Edits to a minibinder against the peptidase HycI

The target was the hydrogenase maturation peptidase HycI from Thermococci.

Target sequence: MLKDFLRGAKKVVICGIGNDVRGDDAFGVIVAEELKNRLKSDKIVILNCGEVPESYVGKIINENPTHVIFIDAVDFGGKPGEIVIADPEGTLGESFSTHKLPLKLLVGYLKQNISAKFILIGCQPKQLGLFVEMSEEVRESAEKLVEILVQELEF

Starting minibinder sequence: GERRKLTLAEQAAYDARYRAVMKIGDKEEKLDTIIDVLSELQDGADLSDPGDKRLYPKFFILYLAVQAQ

In silico complex, binder last:
Amino acid sequence: MLKDFLRGAKKVVICGIGNDVRGDDAFGVIVAEELKNRLKSDKIVILNCGEVPESYVGKIINENPTHVIFIDAVDFGGKPGEIVIADPEGTLGESFSTHKLPLKLLVGYLKQNISAKFILIGCQPKQLGLFVEMSEEVRESAEKLVEILVQELEF
Amino acid sequence: GERRKLTLAEQAAYDARYRAVMKIGDKEEKLDTIIDVLSELQDGADLSDPGDKRLYPKFFILYLAVQAQ
Repeated sequence: MLKDFLRGAKKVVICGIGNDVRGDDAFGVIVAEELKNRLKSDKIVILNCGEVPESYVGKIINENPTHVIFIDAVDFGGKPGEIVIADPEGTLGESFSTHKLPLKLLVGYLKQNISAKFILIGCQPKQLGLFVEMSEEVRESAEKLVEILVQELEF
Repeated sequence: GERRKLTLAEQAAYDARYRAVMKIGDKEEKLDTIIDVLSELQDGADLSDPGDKRLYPKFFILYLAVQAQ
């Protein structure tokens, strides 16, 4: 699935979304930070976007990537730690994000400025309290996702 | 599909909505209103049309400016 998405990749931007002091809402930013430690390539740009990925639209556009991957905690009614891969302009990019601006609207703007493929990798959160630790289930999924992305992004 | 080219009247109405958004005092109300406009444009307008395509970035840039306040 990710392998097919990444076919033909020449420049990949990874945007981690979340809040590292809100339990499982840290998923996207934890994955992004770990990928920065694990990946050393001029063709991969990893952004810790925090809660405001829209503030990075200029940086994303300037990179002119072939592929953009968003990583976020997404409440899709799954089991804690369950990973979903989706079109960010679909239903999961609308009102299920824990961030104010729906991801689909950010992607709508980006598509007017770059010709990239876009994918959302979401993880079902268990706990989102302020200053709560990330749950075991979500932490394990973050670790697994990092390993998968390191393997798939060795191009 | 559901998307179509906006009429000139519809374009003018969006320009009027832009000015109306700028007069909203409450920041959160502004941001919510801009989100509504962006959603409406993305779902209903043919943003490949040169006359219509200016509206989306116009409102998106407004969102960024209001957010930064």

All structures and binding effects described here were predicted by computation, and none is an experimental result.

Trial 1. P57E, in helix 3 of the binder, scored about level with the starting design, which remained the current lead. Pro57 had rested against target Tyr109, and Glu57 did the same, while binder Lys53 picked up a contact with target Gln112. The carbon stem of glutamate could apparently stand in for the proline ring, with no evident benefit from its charge.

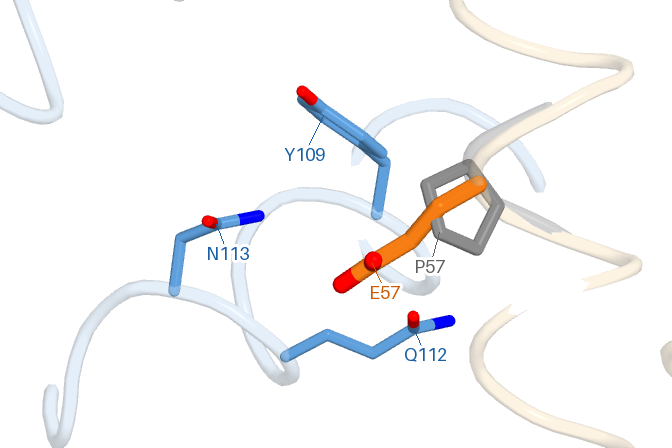
P57E is shown beside target Tyr109, Gln112 and Asn113, with the old side chain in gray, the new one in orange and the target residues in blue. These views use one predicted model apiece and draw its polar contacts as dashes; a bond that most other predictions lack is treated as absent in the text.

Trial 2. For F60L, also in helix 3, the predicted effect was strongly negative, and the edit was dropped. Phe60 had nestled among target Val57, Leu101, Leu106 and Tyr109, a largely hydrophobic patch. With Leu60, the binder could not be placed reliably on the target. Leucine is hydrophobic too, but smaller and without a flat ring, which suggested that the patch needed a particular shape as well as a nonpolar partner.

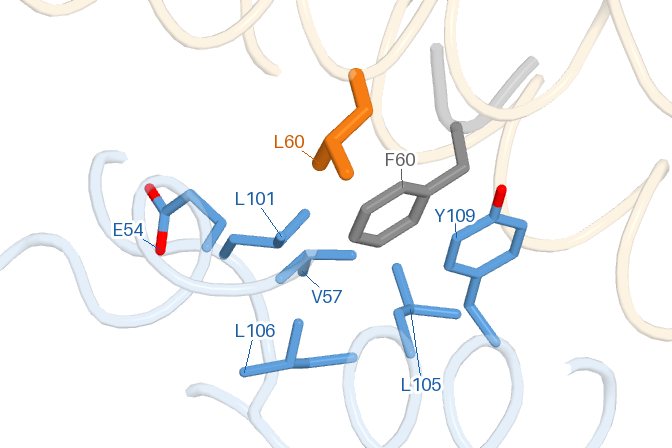
F60L is shown with target Val57, Leu101, Leu106 and Tyr109.

Trial 3. Q67R, near the end of helix 3, had a neutral predicted effect and was not kept. Gln67 had lain against target Glu54 and hydrogen-bonded to it, whereas Arg67 bonded to the backbone of target His99. Binder Leu31, Asp32 and Ile35 also lost their contacts with target Lys100, including the salt bridge from Asp32. Either the new bond offset these losses or the lost contacts had contributed little.

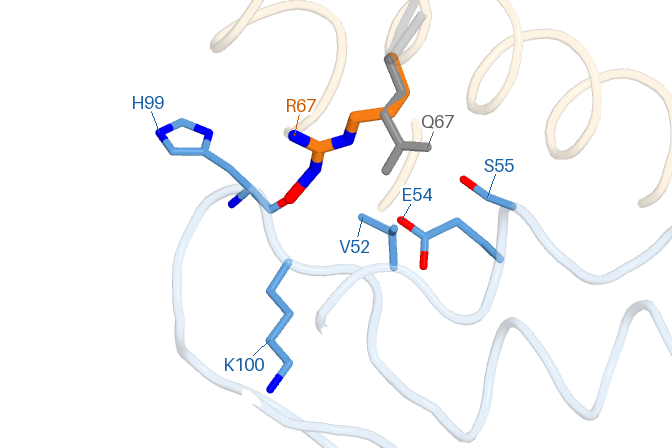
Q67R appears alongside target Glu54, His99 and Lys100.

Trial 4. I35S, in helix 2, scored far below the current lead and was discarded. Ile35 had covered the target loop formed by Lys100, Leu101 and Pro102, and the serine variant had no dependable bound arrangement. Exchanging a branched hydrocarbon for a small polar side chain probably removed much of the surface that held this loop.

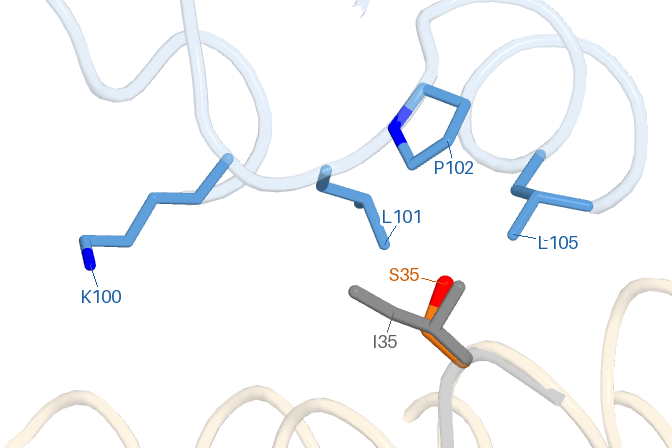
I35S is seen with target Lys100, Leu101, Pro102 and Leu105.

Trial 5. The helix 2 edit S39M made no appreciable difference, so the current lead stood. Ser39 had only grazed target Leu105, while the longer Met39 lay against both Lys104 and Leu105. However, binder Gln42 lost its contact with target Leu105, and binder Phe60 lost target Val57. The added bulk may simply have redistributed the packing.

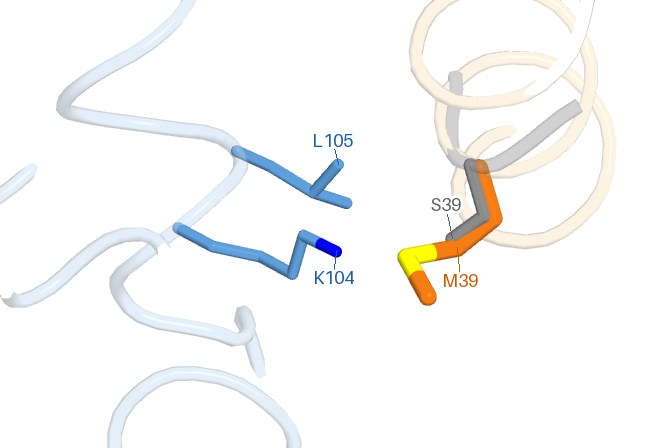
S39M is drawn next to target Lys104 and Leu105.

Trial 6. With F60N, the design scored far below the current lead, and Phe60 stayed. The ring's contacts with target Val57, Leu101, Leu106 and Tyr109 gave way to an uncertain placement of the whole binder. Asparagine is short and polar, so it would be expected to underfill this patch and to offer an amide that is costly to bury.

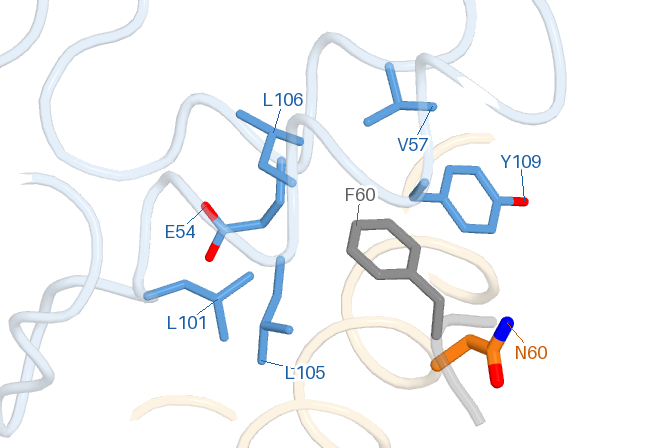
F60N appears among target Val57, Leu101, Leu106 and Tyr109.

Trial 7. L31Q, in helix 2, had a large negative predicted effect and was set aside. Leu31 had leaned on target Lys100, and the glutamine variant yielded no trustworthy complex. That contact alone did not explain the result, since it had vanished without net cost in trial 3. Leucine may also have supported the packing of the binder's own helices, a role less suited to a polar amide.

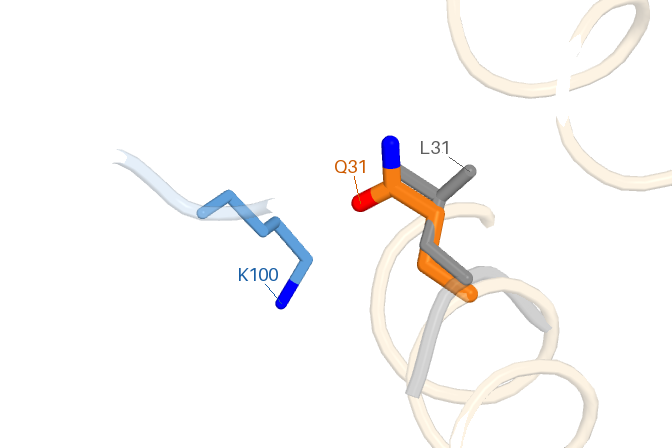
L31Q is shown near target Lys100, with the variant superimposed on the earlier design's pose.

Trial 8. The predicted effect of F60Y was strongly negative, leaving the current lead unchanged. Tyrosine retained the ring that had contacted target Val57, Leu101, Leu106 and Tyr109, yet no convincing binding mode emerged. Its only addition is a hydroxyl, so the site probably lacked either the room or a hydrogen-bonding partner for that group.

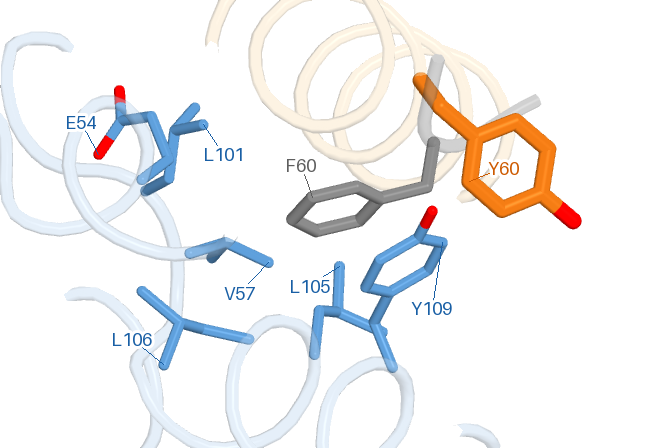
F60Y is drawn with target Glu54, Val57, Leu101, Leu106 and Tyr109.

Trial 9. Q42H, in helix 2, scored above the current lead and was carried forward. Gln42 had hydrogen-bonded to the backbone of target Lys104 and touched Leu105. His42 preserved those interactions, added a hydrogen bond to target Glu89, and packed against Glu89 and Lys104. Elsewhere, binder Glu28 traded its salt bridge with target Lys100 for hydrogen bonding and packing with target His99, and binder Leu31 and Asp32 also let go of Lys100. The gain plausibly came from the imidazole ring, whose nitrogens can engage separate partners while its flat face provides packing.

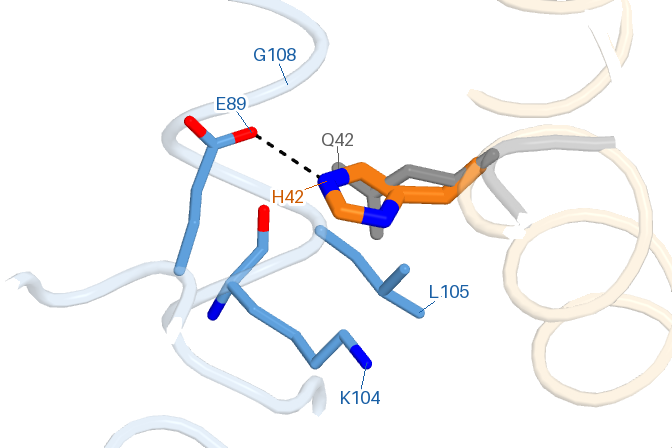
Q42H is shown with target Glu89, Lys104, Leu105 and Gly108.

Trial 10. Y63I, in helix 3, scored far below the current lead, which now carried His42, and was rejected. In that lead, Tyr63 lay against target Glu54 and Leu101 and hydrogen-bonded to the backbone of His99. The isoleucine variant could not be positioned with any certainty. A shorter, branched side chain with no hydroxyl was presumably unable to span this mixed polar and nonpolar surface.

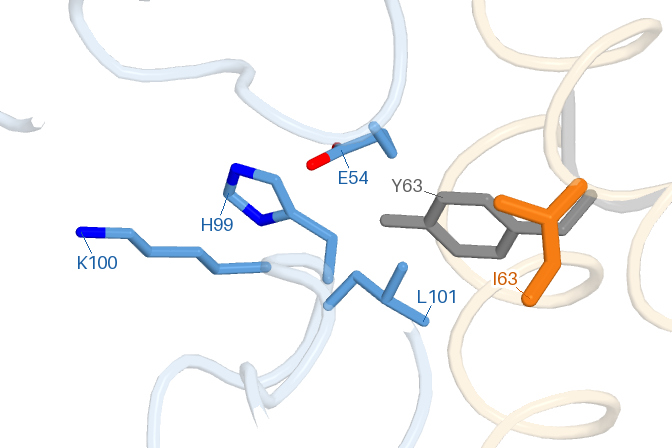
Y63I is overlaid on the earlier design's pose, beside target Glu54, His99, Lys100 and Leu101.

Trial 11. For K53S, early in helix 3, the predicted effect was neutral, and the edit was not adopted. Both lysine and serine merely brushed target Gln112. With so little contact, neither the length nor the charge of this side chain seemed to matter.

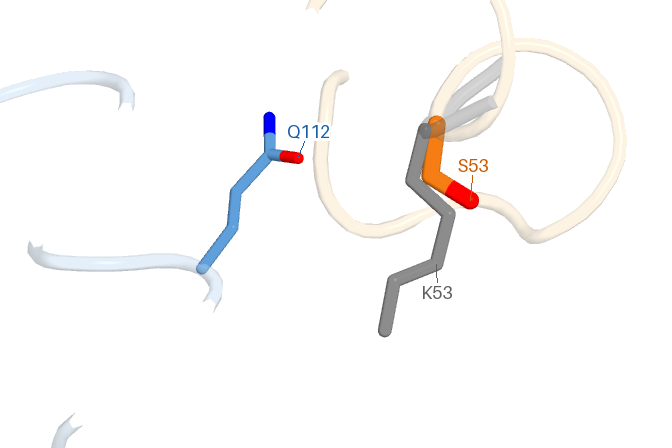
K53S appears near target Gln112.

Trial 12. K27R, in helix 2, scored on a par with the current lead and was left out. Neither side chain made lasting contact with the target, and the positive charge was conserved, which probably explained the indifference. Binder Tyr56 lost its contact with target Gln112 at no apparent cost.

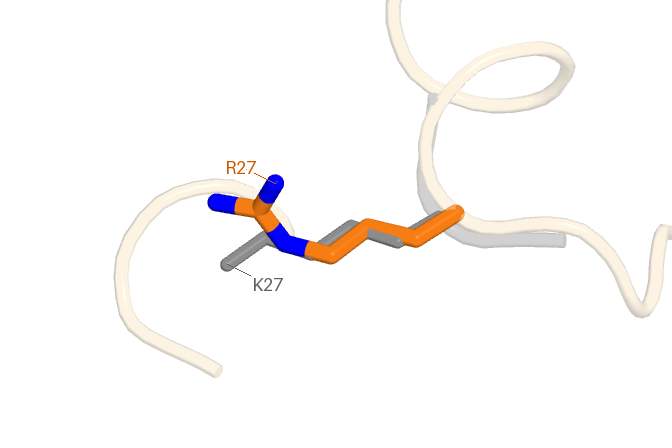
K27R is shown with no target residue close enough to be drawn.

Trial 13. Y56F, in helix 3, produced essentially no predicted change, so Tyr56 was retained. The tyrosine had hydrogen-bonded to the backbone of target Leu105 and rested on Gly108, Tyr109 and Gln112. Phe56 gave up the bond and the Gln112 contact but lay against target Leu105, Gly108 and Tyr109. Ring packing appeared to be sufficient here. A hydrogen bond can add little overall when its partners must shed water to form it.

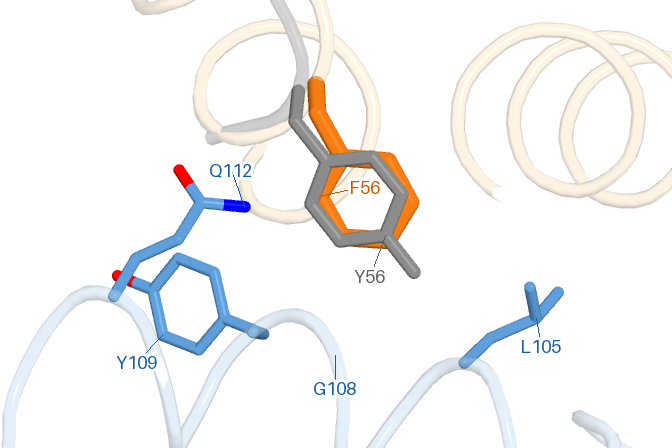
Y56F is seen with target Leu105, Gly108, Tyr109 and Gln112.

Trial 14. F60W scored far below the current lead and was not taken up. In that lead, Phe60 contacted target Leu101, Leu106 and Tyr109. Trp60 kept these and also reached target Glu54 and Leu105, but binder Tyr56 lost its packing with target Gly108 and Gln112, as did binder Glu28 with target His99. The larger ring may have wedged neighboring parts of the interface apart. Together with the leucine, asparagine and tyrosine variants, this pointed to a site closely matched to phenylalanine.

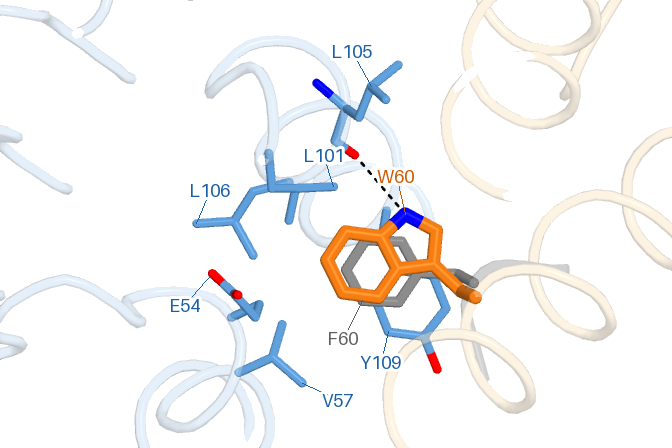
F60W is shown among target Glu54, Leu101, Leu105, Leu106 and Tyr109.

Trial 15. The predicted effect of I61H, in helix 3, was positive, and the edit joined Q42H in the current lead. Ile61 had scarcely reached target Tyr109, whereas His61 both packed against it and hydrogen-bonded to it. The salt bridges from binder Glu28 and Asp32 to target Lys100 returned, along with the contact from binder Leu31. Glu28 left target His99, and binder Tyr56 left target Gln112. Histidine probably suited this spot because a polar ring can complement both the aromatic surface and the hydroxyl of a tyrosine.

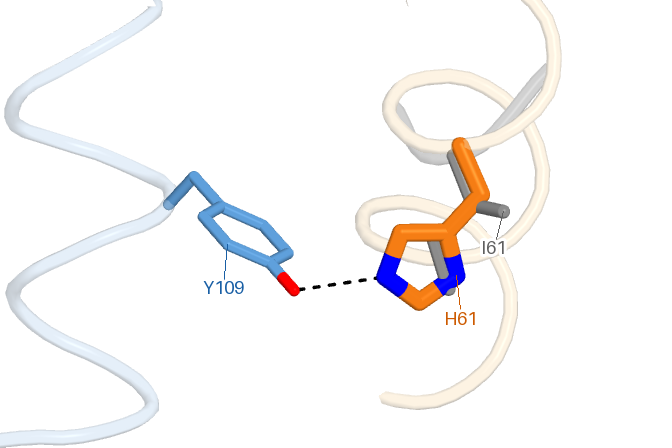
I61H is drawn beside target Tyr109.

Trial 16. D52G, early in helix 3, scored above the current lead and was kept along with Q42H and I61H. Asp52 had made no persistent contact with the target, but the backbone of Gly52 hydrogen-bonded to target Gln112. Binder Tyr56 and Pro57 also came to rest against Gln112, although Tyr56 lost its packing with target Leu105. Glycine has no side chain and allows unusual backbone angles, which may have let this part of the binder settle around Gln112.

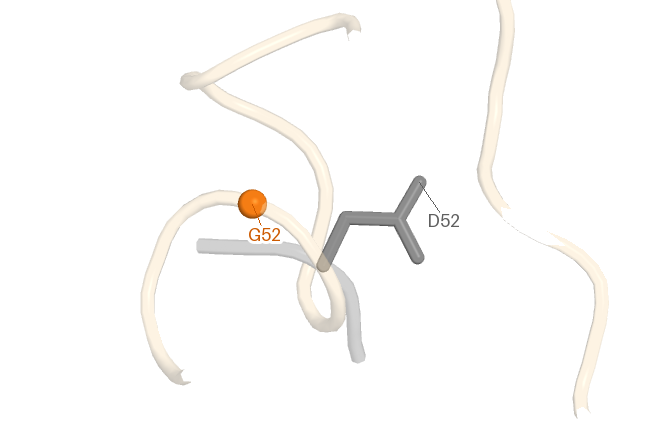
D52G is shown without target residues, none being near enough to draw.

Trial 17. L47H, in the loop between binder helices 2 and 3, had a negative predicted effect and was dropped. Leu47 had hydrogen-bonded to target Gln112 through its backbone. His47 bonded to Gln112 through its side chain instead, and the backbone bond from binder Gly52 disappeared. The histidine may have competed for Gln112 and displaced a more favorable arrangement.

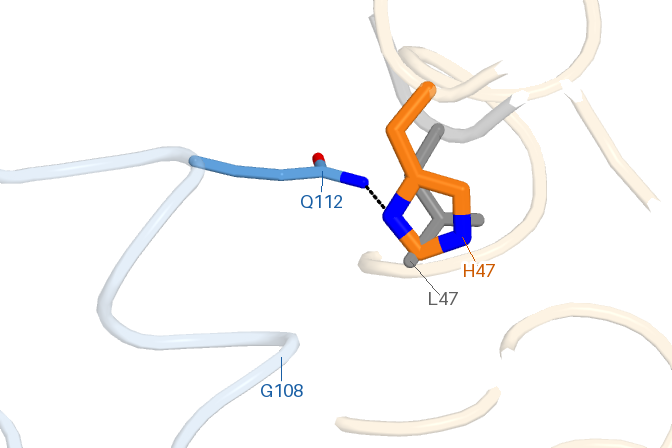
L47H appears with target Gly108 and Gln112.

Trial 18. Q67E scored about the same as the current lead and was not carried forward. Glu67 still lay against target Glu54, but the hydrogen bond made by Gln67 was replaced by a close approach of negative charges. The contacts did not explain why this went unpenalized. Since arginine had also been neutral, this position near the binder's C-terminus probably contributed little.

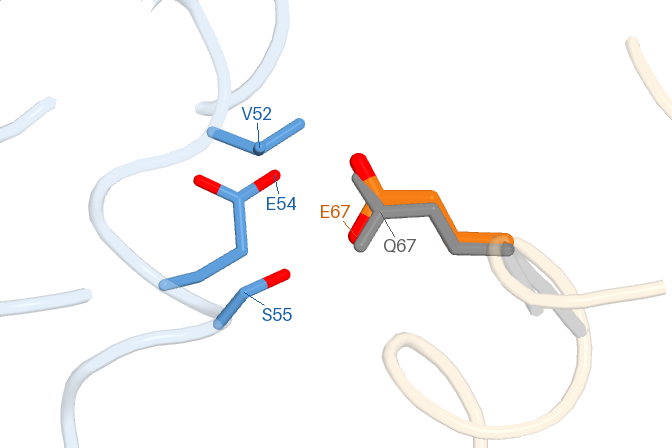
Q67E is shown beside target Val52, Glu54 and Ser55.

The best design overall combined Q42H, I61H and D52G. It scored far above the starting design, and its interface was predicted with confidence.

Final sequence: GERRKLTLAEQAAYDARYRAVMKIGDKEEKLDTIIDVLSELHDGADLSDPGGKRLYPKFFHLYLAVQAQ

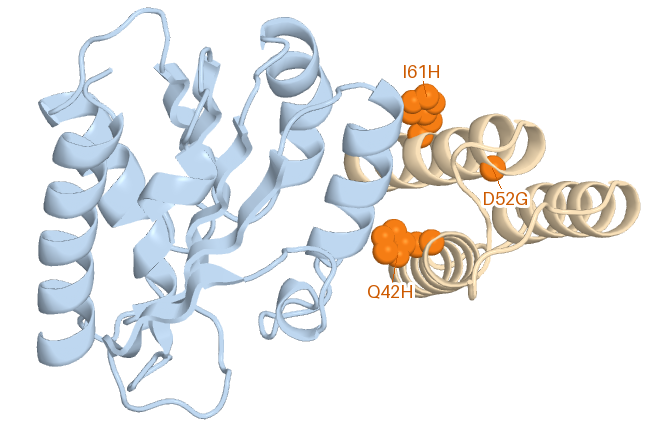
The whole final complex is shown with the target in pale blue, the binder in pale orange and the side chains that differ from the start as orange spheres.

Against HycI, the predictions favored a closely fitted hydrophobic center. Binder position 60 needed phenylalanine against target Val57, Leu101, Leu106 and Tyr109. Position 35 favored nonpolar isoleucine over serine beside target Leu101 and Pro102, and position 63 favored tyrosine over isoleucine across target Glu54 and Leu101. Binder Leu31 was also worth preserving, although its contact with target Lys100 came and went and was absent from the final complex. At position 56, either tyrosine or phenylalanine served.

Around that center, the predictions favored histidines that combined packing with hydrogen bonding, at binder position 42 toward target Glu89 and Lys104, and at position 61 toward target Tyr109. Target Gln112 was best met by the binder's backbone, at Leu47 and Gly52. The edits tried at binder positions 27, 39, 53, 57 and 67 made little difference. For predicted binding, the changes to avoid were altering the size or polarity of Phe60, putting polar residues at 31 or 35, removing the ring at 63, and placing a side chain at 47 that could compete for target Gln112.